# Designing a minibinder for an AMMECR1 domain-containing protein

The target is an AMMECR1 domain-containing protein from Triparma.

Target sequence: MSTPSKMSITSSPQLCSFAFSHLSYTLSPSTSPPPPPLPLPPSSPPAPVFVTWETKSSGGGGGDGWDLRGCIGTLAPSDLARAIPDYTLTAALRDRRFRPITASELPSLRVSVSLLVDYESCSNCYDWVVGVHGIIITFTRGSSTYSATYLPEVASEHRMTREEAVASLVRKAGYEGRVEPGEISARRYQSSKCTLTYDEWMGGEEAGG

Starting binder: MSKWRNMSIEIYFDGRYREFYIKVDEDNPDNARILVADEDDEDFEYTEVTDPELRALVLKVFEFFFNQ

Backbone model:
Amino acid sequence: MSTPSKMSITSSPQLCSFAFSHLSYTLSPSTSPPPPPLPLPPSSPPAPVFVTWETKSSGGGGGDGWDLRGCIGTLAPSDLARAIPDYTLTAALRDRRFRPITASELPSLRVSVSLLVDYESCSNCYDWVVGVHGIIITFTRGSSTYSATYLPEVASEHRMTREEAVASLVRKAGYEGRVEPGEISARRYQSSKCTLTYDEWMGGEEAGG
Amino acid sequence: MSKWRNMSIEIYFDGRYREFYIKVDEDNPDNARILVADEDDEDFEYTEVTDPELRALVLKVFEFFFNQ
Repeated sequence: MSTPSKMSITSSPQLCSFAFSHLSYTLSPSTSPPPPPLPLPPSSPPAPVFVTWETKSSGGGGGDGWDLRGCIGTLAPSDLARAIPDYTLTAALRDRRFRPITASELPSLRVSVSLLVDYESCSNCYDWVVGVHGIIITFTRGSSTYSATYLPEVASEHRMTREEAVASLVRKAGYEGRVEPGEISARRYQSSKCTLTYDEWMGGEEAGG
Repeated sequence: MSKWRNMSIEIYFDGRYREFYIKVDEDNPDNARILVADEDDEDFEYTEVTDPELRALVLKVFEFFFNQ
């Protein structure tokens, strides 16, 4: 029986609590406590990371009731101890699509911290779960190689089956011919995401708490 | 006869799909082409990425995802 990697990192409510504390202190240093140390395991490996702020929808209509308010991250692996504090503030204050978040907005926010983790070889190109995994395919034709990936949300947002997603990825990689599934190598990975609302942070999920 | 690497990432971000392609002739890798397209145009119009800082970032991302 194999065990999970000991060096895996996952997102957590504590990372989100840090993000709220860090932003709150930055916006109101005279009335907010400084954030606690970022709660990362020692020697956390670099990973792709995104920090997303969302605000309650003013119209009360469709969707899940939240609108994007700022998001910063990179698909390049990053040092989490530096990236999470930096992206927390950058997403809130310096996302050029939006005005800086103000202190009066905090009660209407939620924050998400997302990591891309748990990279694994697939036993075949269908050895992954739509809505859970990102999928990387690779195949060769002649002297050329072709690779493509869908990040974890993409196939489910397109409402694809695994079979449809793999066929679509072959075309996305730039190959217009037929490729048999047995000729395709695959790897899968996951998004580890945690989300915390302001009310949850204030009600029982306090930074440093 | 040139060996080509053809690599694509599709991202869902801010309600939009964005696609990056890298095409590399392994005999002339300094001439890698990096193309981007947004779903705003349903036919996906590709624009070449020319900014050196963005090119370096995109290459680092592709190395991470597609390095065996």

Nothing here was measured: all structures and effects on binding are computed predictions.

## Mutant 1

What follows from changing the binder's glutamate 19 to arginine and phenylalanine 65 to methionine? Glu19 forms a salt bridge with target Lys172, while the helix residue Phe65 rests against target Leu75 and Tyr189.

The pair is predicted to weaken binding greatly, so the starting binder stays. Met65 finds new partners, including target Tyr119 and Ile136, but Arg19 puts a positive charge beside Lys172. Repulsion probably contributes.

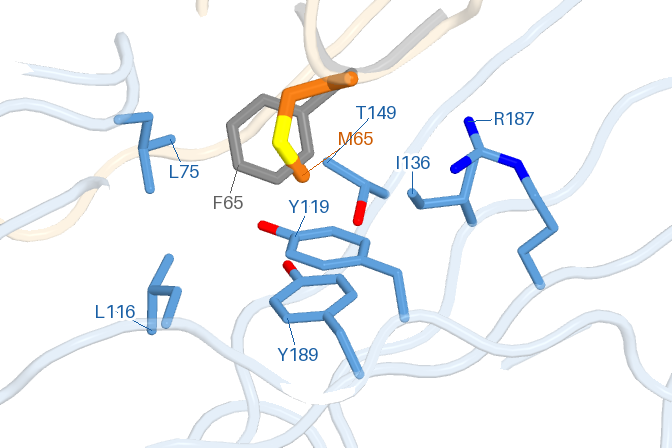
Phenylalanine 65 to methionine near target Leu75, Ile136 and Tyr189, with the old side chain gray, the new one orange and target residues blue. Only one of the repeated predictions is pictured each time, with dashes for its possible hydrogen bonds; the text goes by what most predictions agree on, which may be fewer bonds.

## Mutant 2

How does the binder fare with asparagine 6 to serine, tyrosine 17 to leucine, valine 61 to phenylalanine and phenylalanine 66 to isoleucine? Asn6 pairs with the target strand at Thr145 and Ser147. Tyr17 meets target Val154, Glu157 and His158; Val61, target Leu75 and Ala76; and Phe66, target Ile136 and Ser147 through Thr149.

Predicted binding is far weaker, and no reliable complex emerges. Reshaping several contact patches together may spoil the fit.

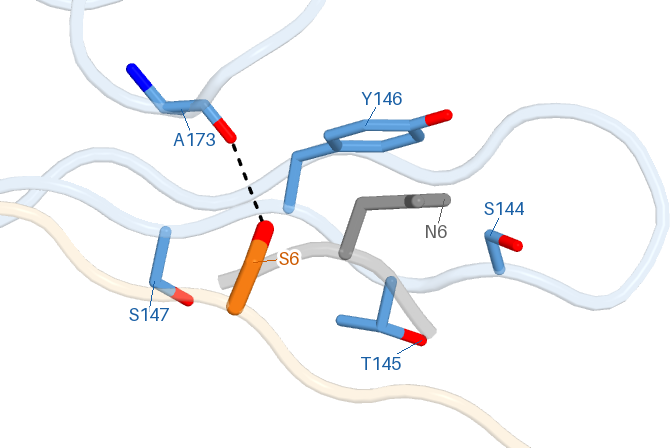
Asparagine 6 to serine beside target Thr145, Tyr146 and Ser147.

## Mutant 3

What about serine 8 to proline, isoleucine 9 to valine, glutamate 19 to glutamine and aspartate 38 to glutamate? The backbone of Ser8 bonds to target Ser147 and Thr149. Ile9 touches Thr149, Glu19 pairs with target Lys172, and Asp38 has no lasting partner.

These edits are predicted to weaken binding sharply, leaving the binder's placement uncertain. Proline is a likely culprit, since it lacks the backbone NH used in strand pairing.

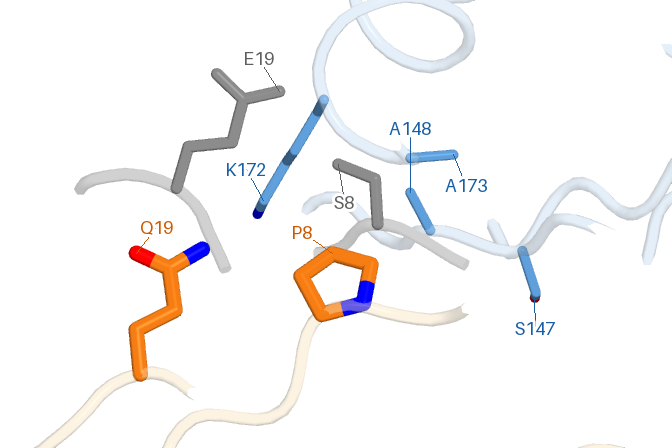
Serine 8 to proline and glutamate 19 to glutamine near target Ser147 and Lys172.

## Mutant 4

What happens with arginine 5 to methionine, glutamate 19 to alanine, tyrosine 21 to phenylalanine and phenylalanine 66 to isoleucine? Arg5 grazes target Thr145, Glu19 attracts target Lys172, Tyr21 contacts target Ala173, and Phe66 covers the patch around target Ile136.

Modelled binding drops steeply, with no dependable docking. Losing both the salt bridge and the broad Phe66 ring could explain it.

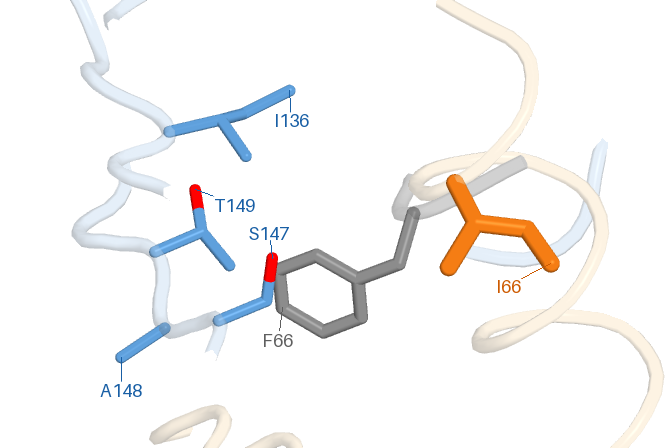
Phenylalanine 66 to isoleucine by target Ile136 and Thr149.

## Mutant 5

What is the effect of asparagine 6 to methionine, tyrosine 12 to histidine, tyrosine 21 to lysine and phenylalanine 64 to leucine? Asn6 bonds to the backbone of target Thr145. Tyr12 touches target Glu157, Tyr21 target Ala173, and Phe64 target Pro48, Pro77 and Tyr119.

The combination is predicted to weaken binding substantially. His12 hydrogen-bonds to Glu157, but Met6 keeps only its backbone bonds, Lys21 merely skims the target, and Leu64 retreats to target Ala76. The lost ring contacts and side-chain bond seem to outweigh the gain.

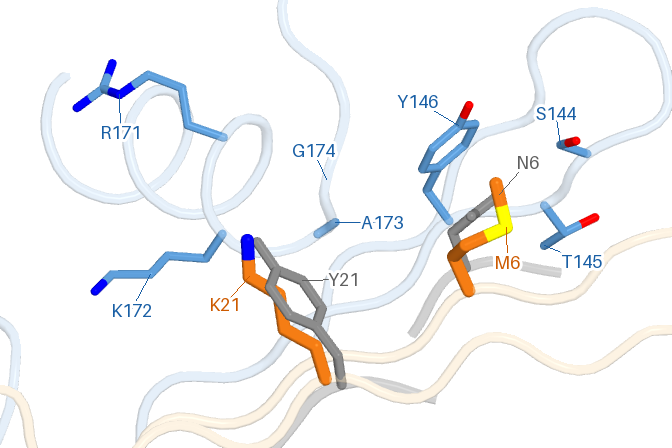
Asparagine 6 to methionine and tyrosine 21 to lysine near target Tyr146 and Lys172.

## Mutant 6

What do phenylalanine 13 to tyrosine and tyrosine 17 to glycine do? Phe13 lies against target Cys71 and Arg97, and Tyr17 against target Val154, Glu157 and His158.

They are predicted to weaken binding. Tyr13 retains only Cys71, and Gly17 makes no lasting contact. Glycine has no side chain to cover the target helix and may also loosen the binder's strand.

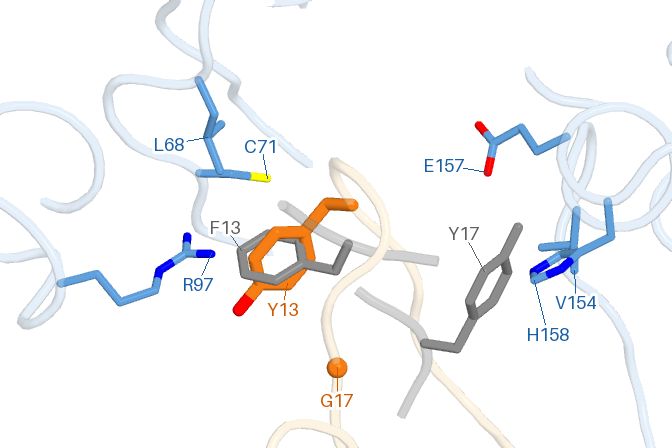
Phenylalanine 13 to tyrosine and tyrosine 17 to glycine near target Cys71, Arg97 and Val154.

## Mutant 7

Where do isoleucine 11 to valine and phenylalanine 66 to histidine lead? Ile11 contacts target Leu75 and Leu151, while Phe66 sits over target Ile136 and Ala148.

The prediction is a large loss of binding, without a trustworthy arrangement of the chains. Valine is shorter and histidine more polar, so both may serve these greasy surfaces poorly.

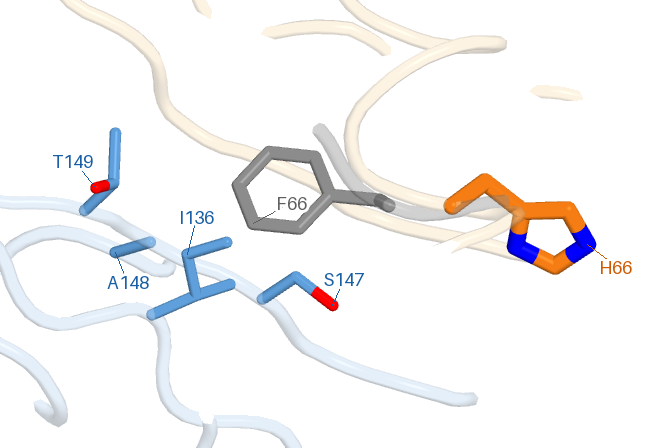
Phenylalanine 66 to histidine by target Ile136 and Ala148.

## Mutant 8

What comes of glutamate 10 to aspartate, isoleucine 11 to proline, tyrosine 17 to leucine and phenylalanine 44 to glycine? Glu10 bonds to target Thr149, His158 and Lys172. Ile11 meets target Leu75, Tyr17 covers target Val154, and Phe44 only brushes Lys172.

This set is predicted to weaken binding severely, and its position is unresolved. Proline may distort the binder's first strand, though no edit can be blamed individually.

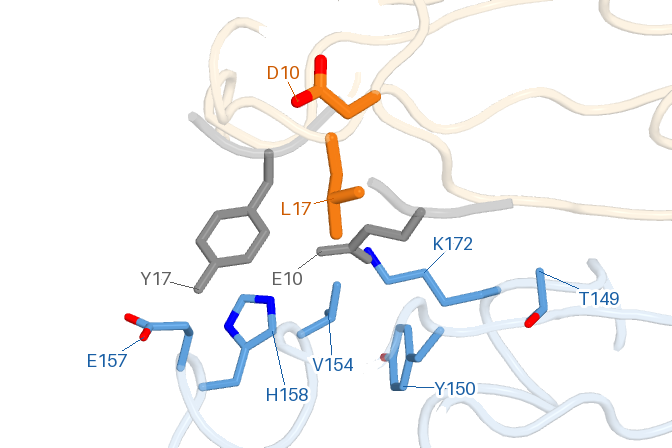
Glutamate 10 to aspartate and tyrosine 17 to leucine, laid onto the earlier design's pose near target Val154 and Lys172.

## Mutant 9

How do lysine 3 to tyrosine, leucine 57 to methionine, phenylalanine 64 to isoleucine and phenylalanine 66 to methionine play out? Lys3 skims target Ser143, and Leu57 target Thr74 and Ala76. Phe64 and Phe66 occupy the patches around target Pro77 and Ile136, respectively.

Expected binding falls a long way, and no firm complex is found. The replacements for both rings are hydrophobic, which suggests that shape matters too. The starting binder remains the best design so far.

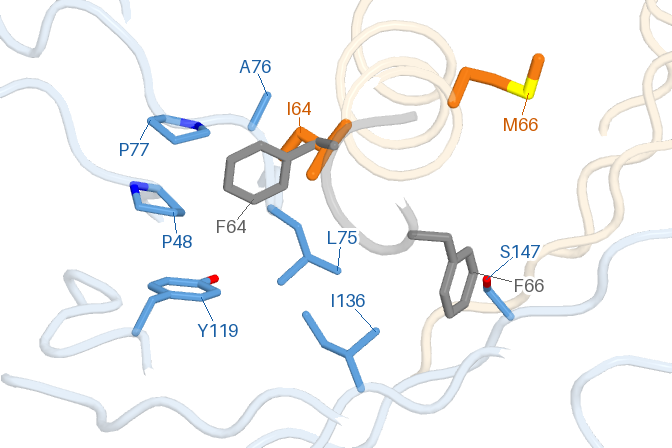
Phenylalanine 64 to isoleucine and phenylalanine 66 to methionine near target Pro77, Tyr119 and Ile136.

## Mutant 10

What follows from tryptophan 4 to isoleucine, glutamate 39 to glutamine, leucine 57 to tyrosine and lysine 60 to glutamate? Trp4 pairs through its backbone with target Thr145. Glu39 grazes target His158, Leu57 skims target Thr74 and Ala76, and Lys60 touches Ala76.

Together they are predicted to strengthen binding, and all are carried forward. Ile4, a good strand former, extends the pairing to target Ser143 and contacts Ser144. Tyr57 settles against Thr74 and Ala76 and hydrogen-bonds to the backbone of target Leu75. Glu60 keeps Ala76, while Gln39 stays peripheral. Ile4 and Tyr57 are plausible contributors, but neither is tested alone.

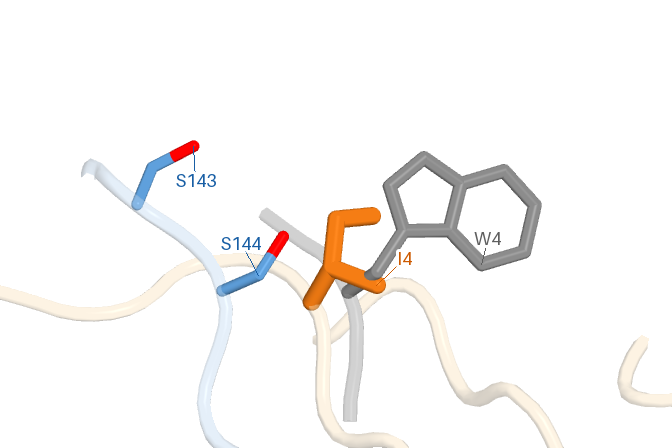
Tryptophan 4 to isoleucine beside target Ser143 and Ser144.

## Mutant 11

What about isoleucine 4 to leucine, glutamate 10 to proline, isoleucine 11 to leucine and phenylalanine 65 to tyrosine? Ile4 pairs with target Ser143 and Thr145, and Glu10 with target Lys172. Ile11 and Phe65 both touch target Leu75, with Phe65 also reaching target Ile136 and Tyr189.

Binding is predicted to weaken relative to mutant 10. Both leucines preserve the old contacts, and Tyr65 hydrogen-bonds to Leu75 and target Tyr119 while losing Tyr189. Pro10 gives up the salt bridge, and binder Ser8 loses its bond to target Thr149, so a disturbed strand may be responsible.

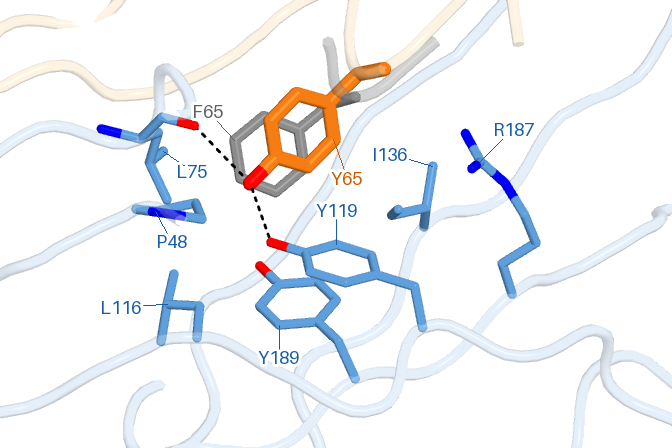
Phenylalanine 65 to tyrosine among target Leu75, Tyr119 and Ile136.

## Mutant 12

What happens with glutamate 10 to aspartate and tyrosine 12 to glutamate? Glu10 forms a salt bridge with target Lys172, while Tyr12 now has no consistent partner.

This pair is predicted to strengthen binding and becomes the best design so far. Asp10 keeps the bridge, Glu12 stays unengaged, and binder Gln68 newly contacts target Arg187. The contacts offer no clear explanation, but Asp10, also present in mutant 8, is evidently tolerated here.

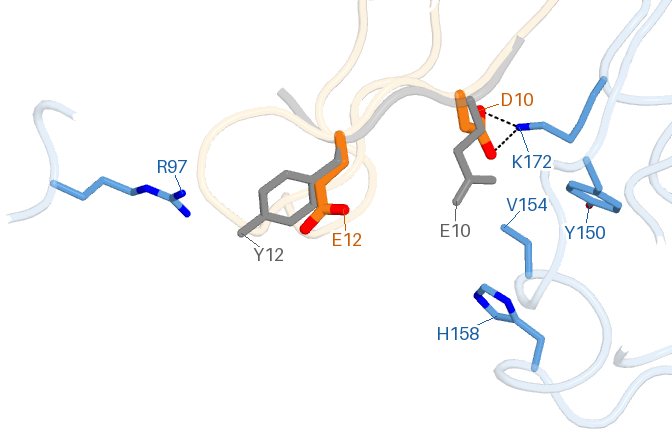
Glutamate 10 to aspartate and tyrosine 12 to glutamate near target Arg97 and Lys172.

## Mutant 13

How does the binder respond to isoleucine 4 to alanine, arginine 5 to lysine, serine 8 to proline and aspartate 10 to asparagine? Ile4 and Ser8 pair with the target strand, Arg5 brushes target Thr145, and Asp10 attracts target Lys172.

Predicted binding is much weaker, with no credible docking. As in mutant 3, Pro8 probably interrupts the pairing, and neutral Asn10 cannot form a salt bridge.

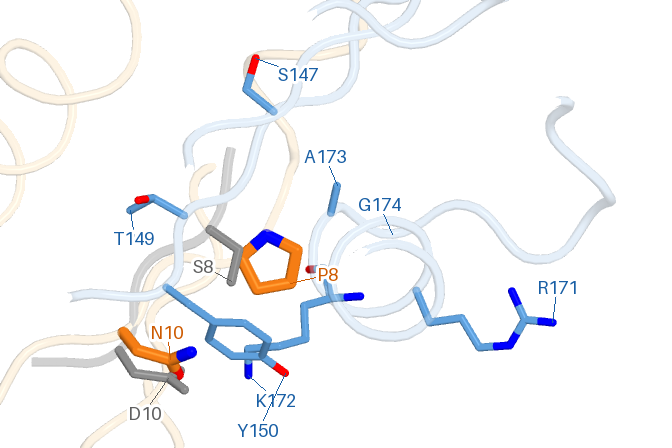
Aspartate 10 to asparagine and serine 8 to proline, laid onto the earlier design's pose near target Thr149 and Lys172.

## Mutant 14

What do arginine 5 to phenylalanine and asparagine 67 to glycine do? Arg5 hardly reaches target Thr145, and Asn67 has no regular contact.

Predicted binding is essentially unchanged, so mutant 12 stays. Phe5 leans on Thr145, Gly67 remains free, and binder Gln68 loses target Arg187. Both edited positions appear peripheral.

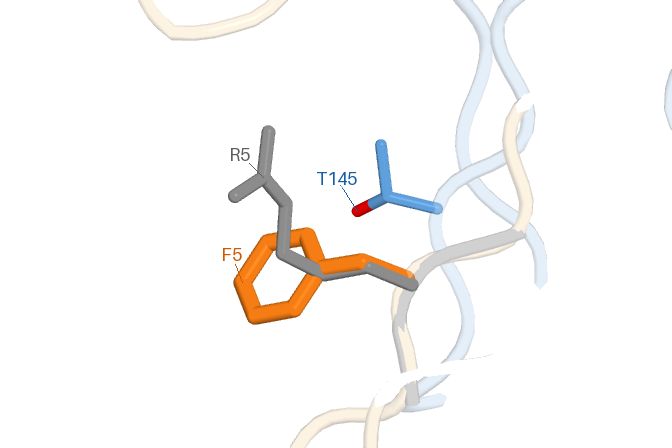
Arginine 5 to phenylalanine beside target Thr145.

## Mutant 15

What comes of asparagine 6 to arginine and valine 61 to alanine? Asn6 bonds to target Thr145 and Ser147, and Val61 contacts target Leu75 and Ala76.

These edits are predicted to weaken binding greatly. Arg6 keeps the backbone pairing, but its side chain bonds to target Ser144 instead of Thr145. Ala61 and binder Ile11 both lose Leu75, and binder Glu19 loses its bridge to target Lys172. The whole binder may have shifted.

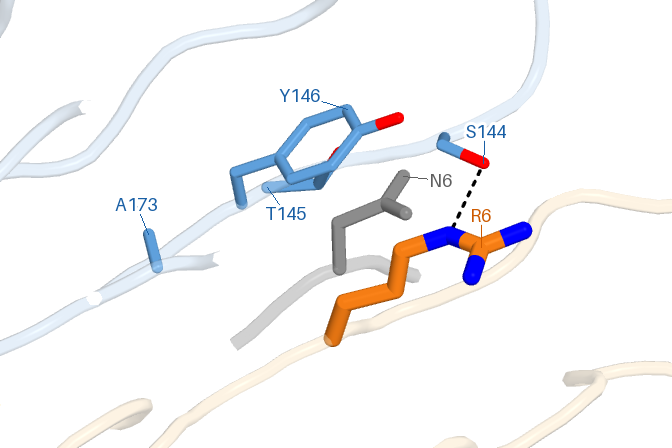
Asparagine 6 to arginine near target Ser144, Thr145 and Tyr146.

## Mutant 16

Where do isoleucine 9 to threonine, isoleucine 11 to methionine, glutamate 60 to phenylalanine and phenylalanine 64 to isoleucine lead? Ile9 touches target Thr149, Ile11 target Leu75, Glu60 target Ala76, and Phe64 target Pro48, Pro77 and Tyr119.

A large weakening is predicted. Thr9 and Met11 only graze the target, Phe60 has no stable partner, and Ile64 keeps just Pro77. Binder Tyr57 also loses its contacts, suggesting that the helix has lifted away.

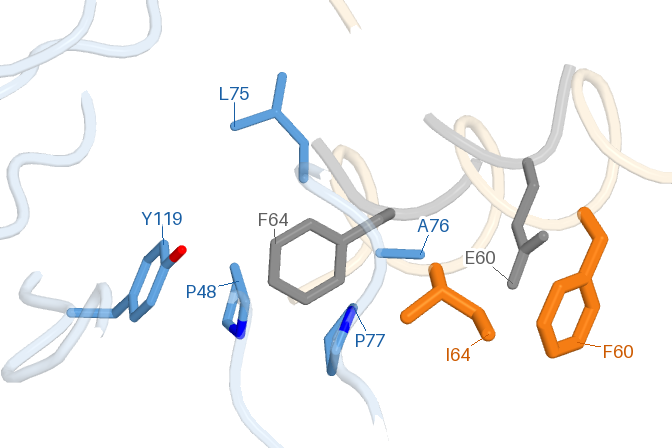
Phenylalanine 64 to isoleucine and glutamate 60 to phenylalanine near target Ala76, Pro77 and Tyr119.

## What the predictions favor

Mutant 12 is best overall, with a confidently modelled interface and far stronger predicted binding than the start. It carries Ile4, Asp10, Glu12, Gln39, Tyr57 and Glu60.

Final binder: MSKIRNMSIDIEFDGRYREFYIKVDEDNPDNARILVADQDDEDFEYTEVTDPELRAYVLEVFEFFFNQ

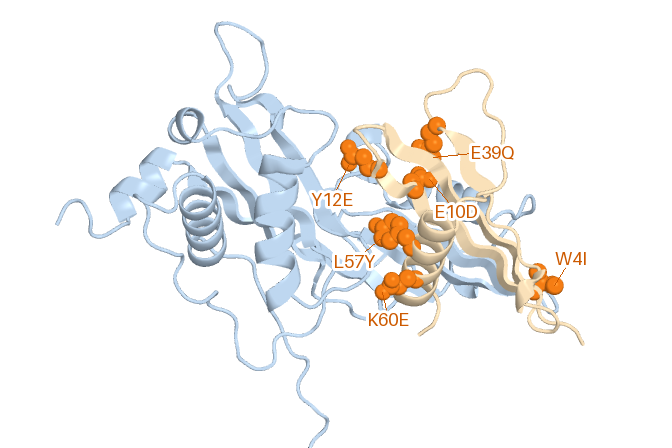
The final complex, with the target pale blue, the binder pale orange and side chains that differ from the start as orange spheres.

Because edits always come in groups, preferences at single positions are inferences. The predictions favor an unbroken binder strand, through Ile4, Asn6 and Ser8, paired with target Ser143 to Thr149. Acidic side chains at binder positions 10 and 19 suit target Lys172, while binder Asp14 pairs with target Arg97.

Hydrophobic contacts complete the interface. Binder Ile9 meets target Thr149, binder Ile11 and Val61 meet target Leu75, and binder Tyr17 covers target Val154. On the binder's helix, the predictions favor Tyr57 beside target Thr74 to Ala76, Phe64 against target Pro48, Pro77 and Tyr119, and Phe65 and Phe66 around target Ile136.

They disfavor proline in the pairing strand, neutral or positive replacements for the acids facing Lys172, and smaller or more polar substitutes for the helix's phenylalanines.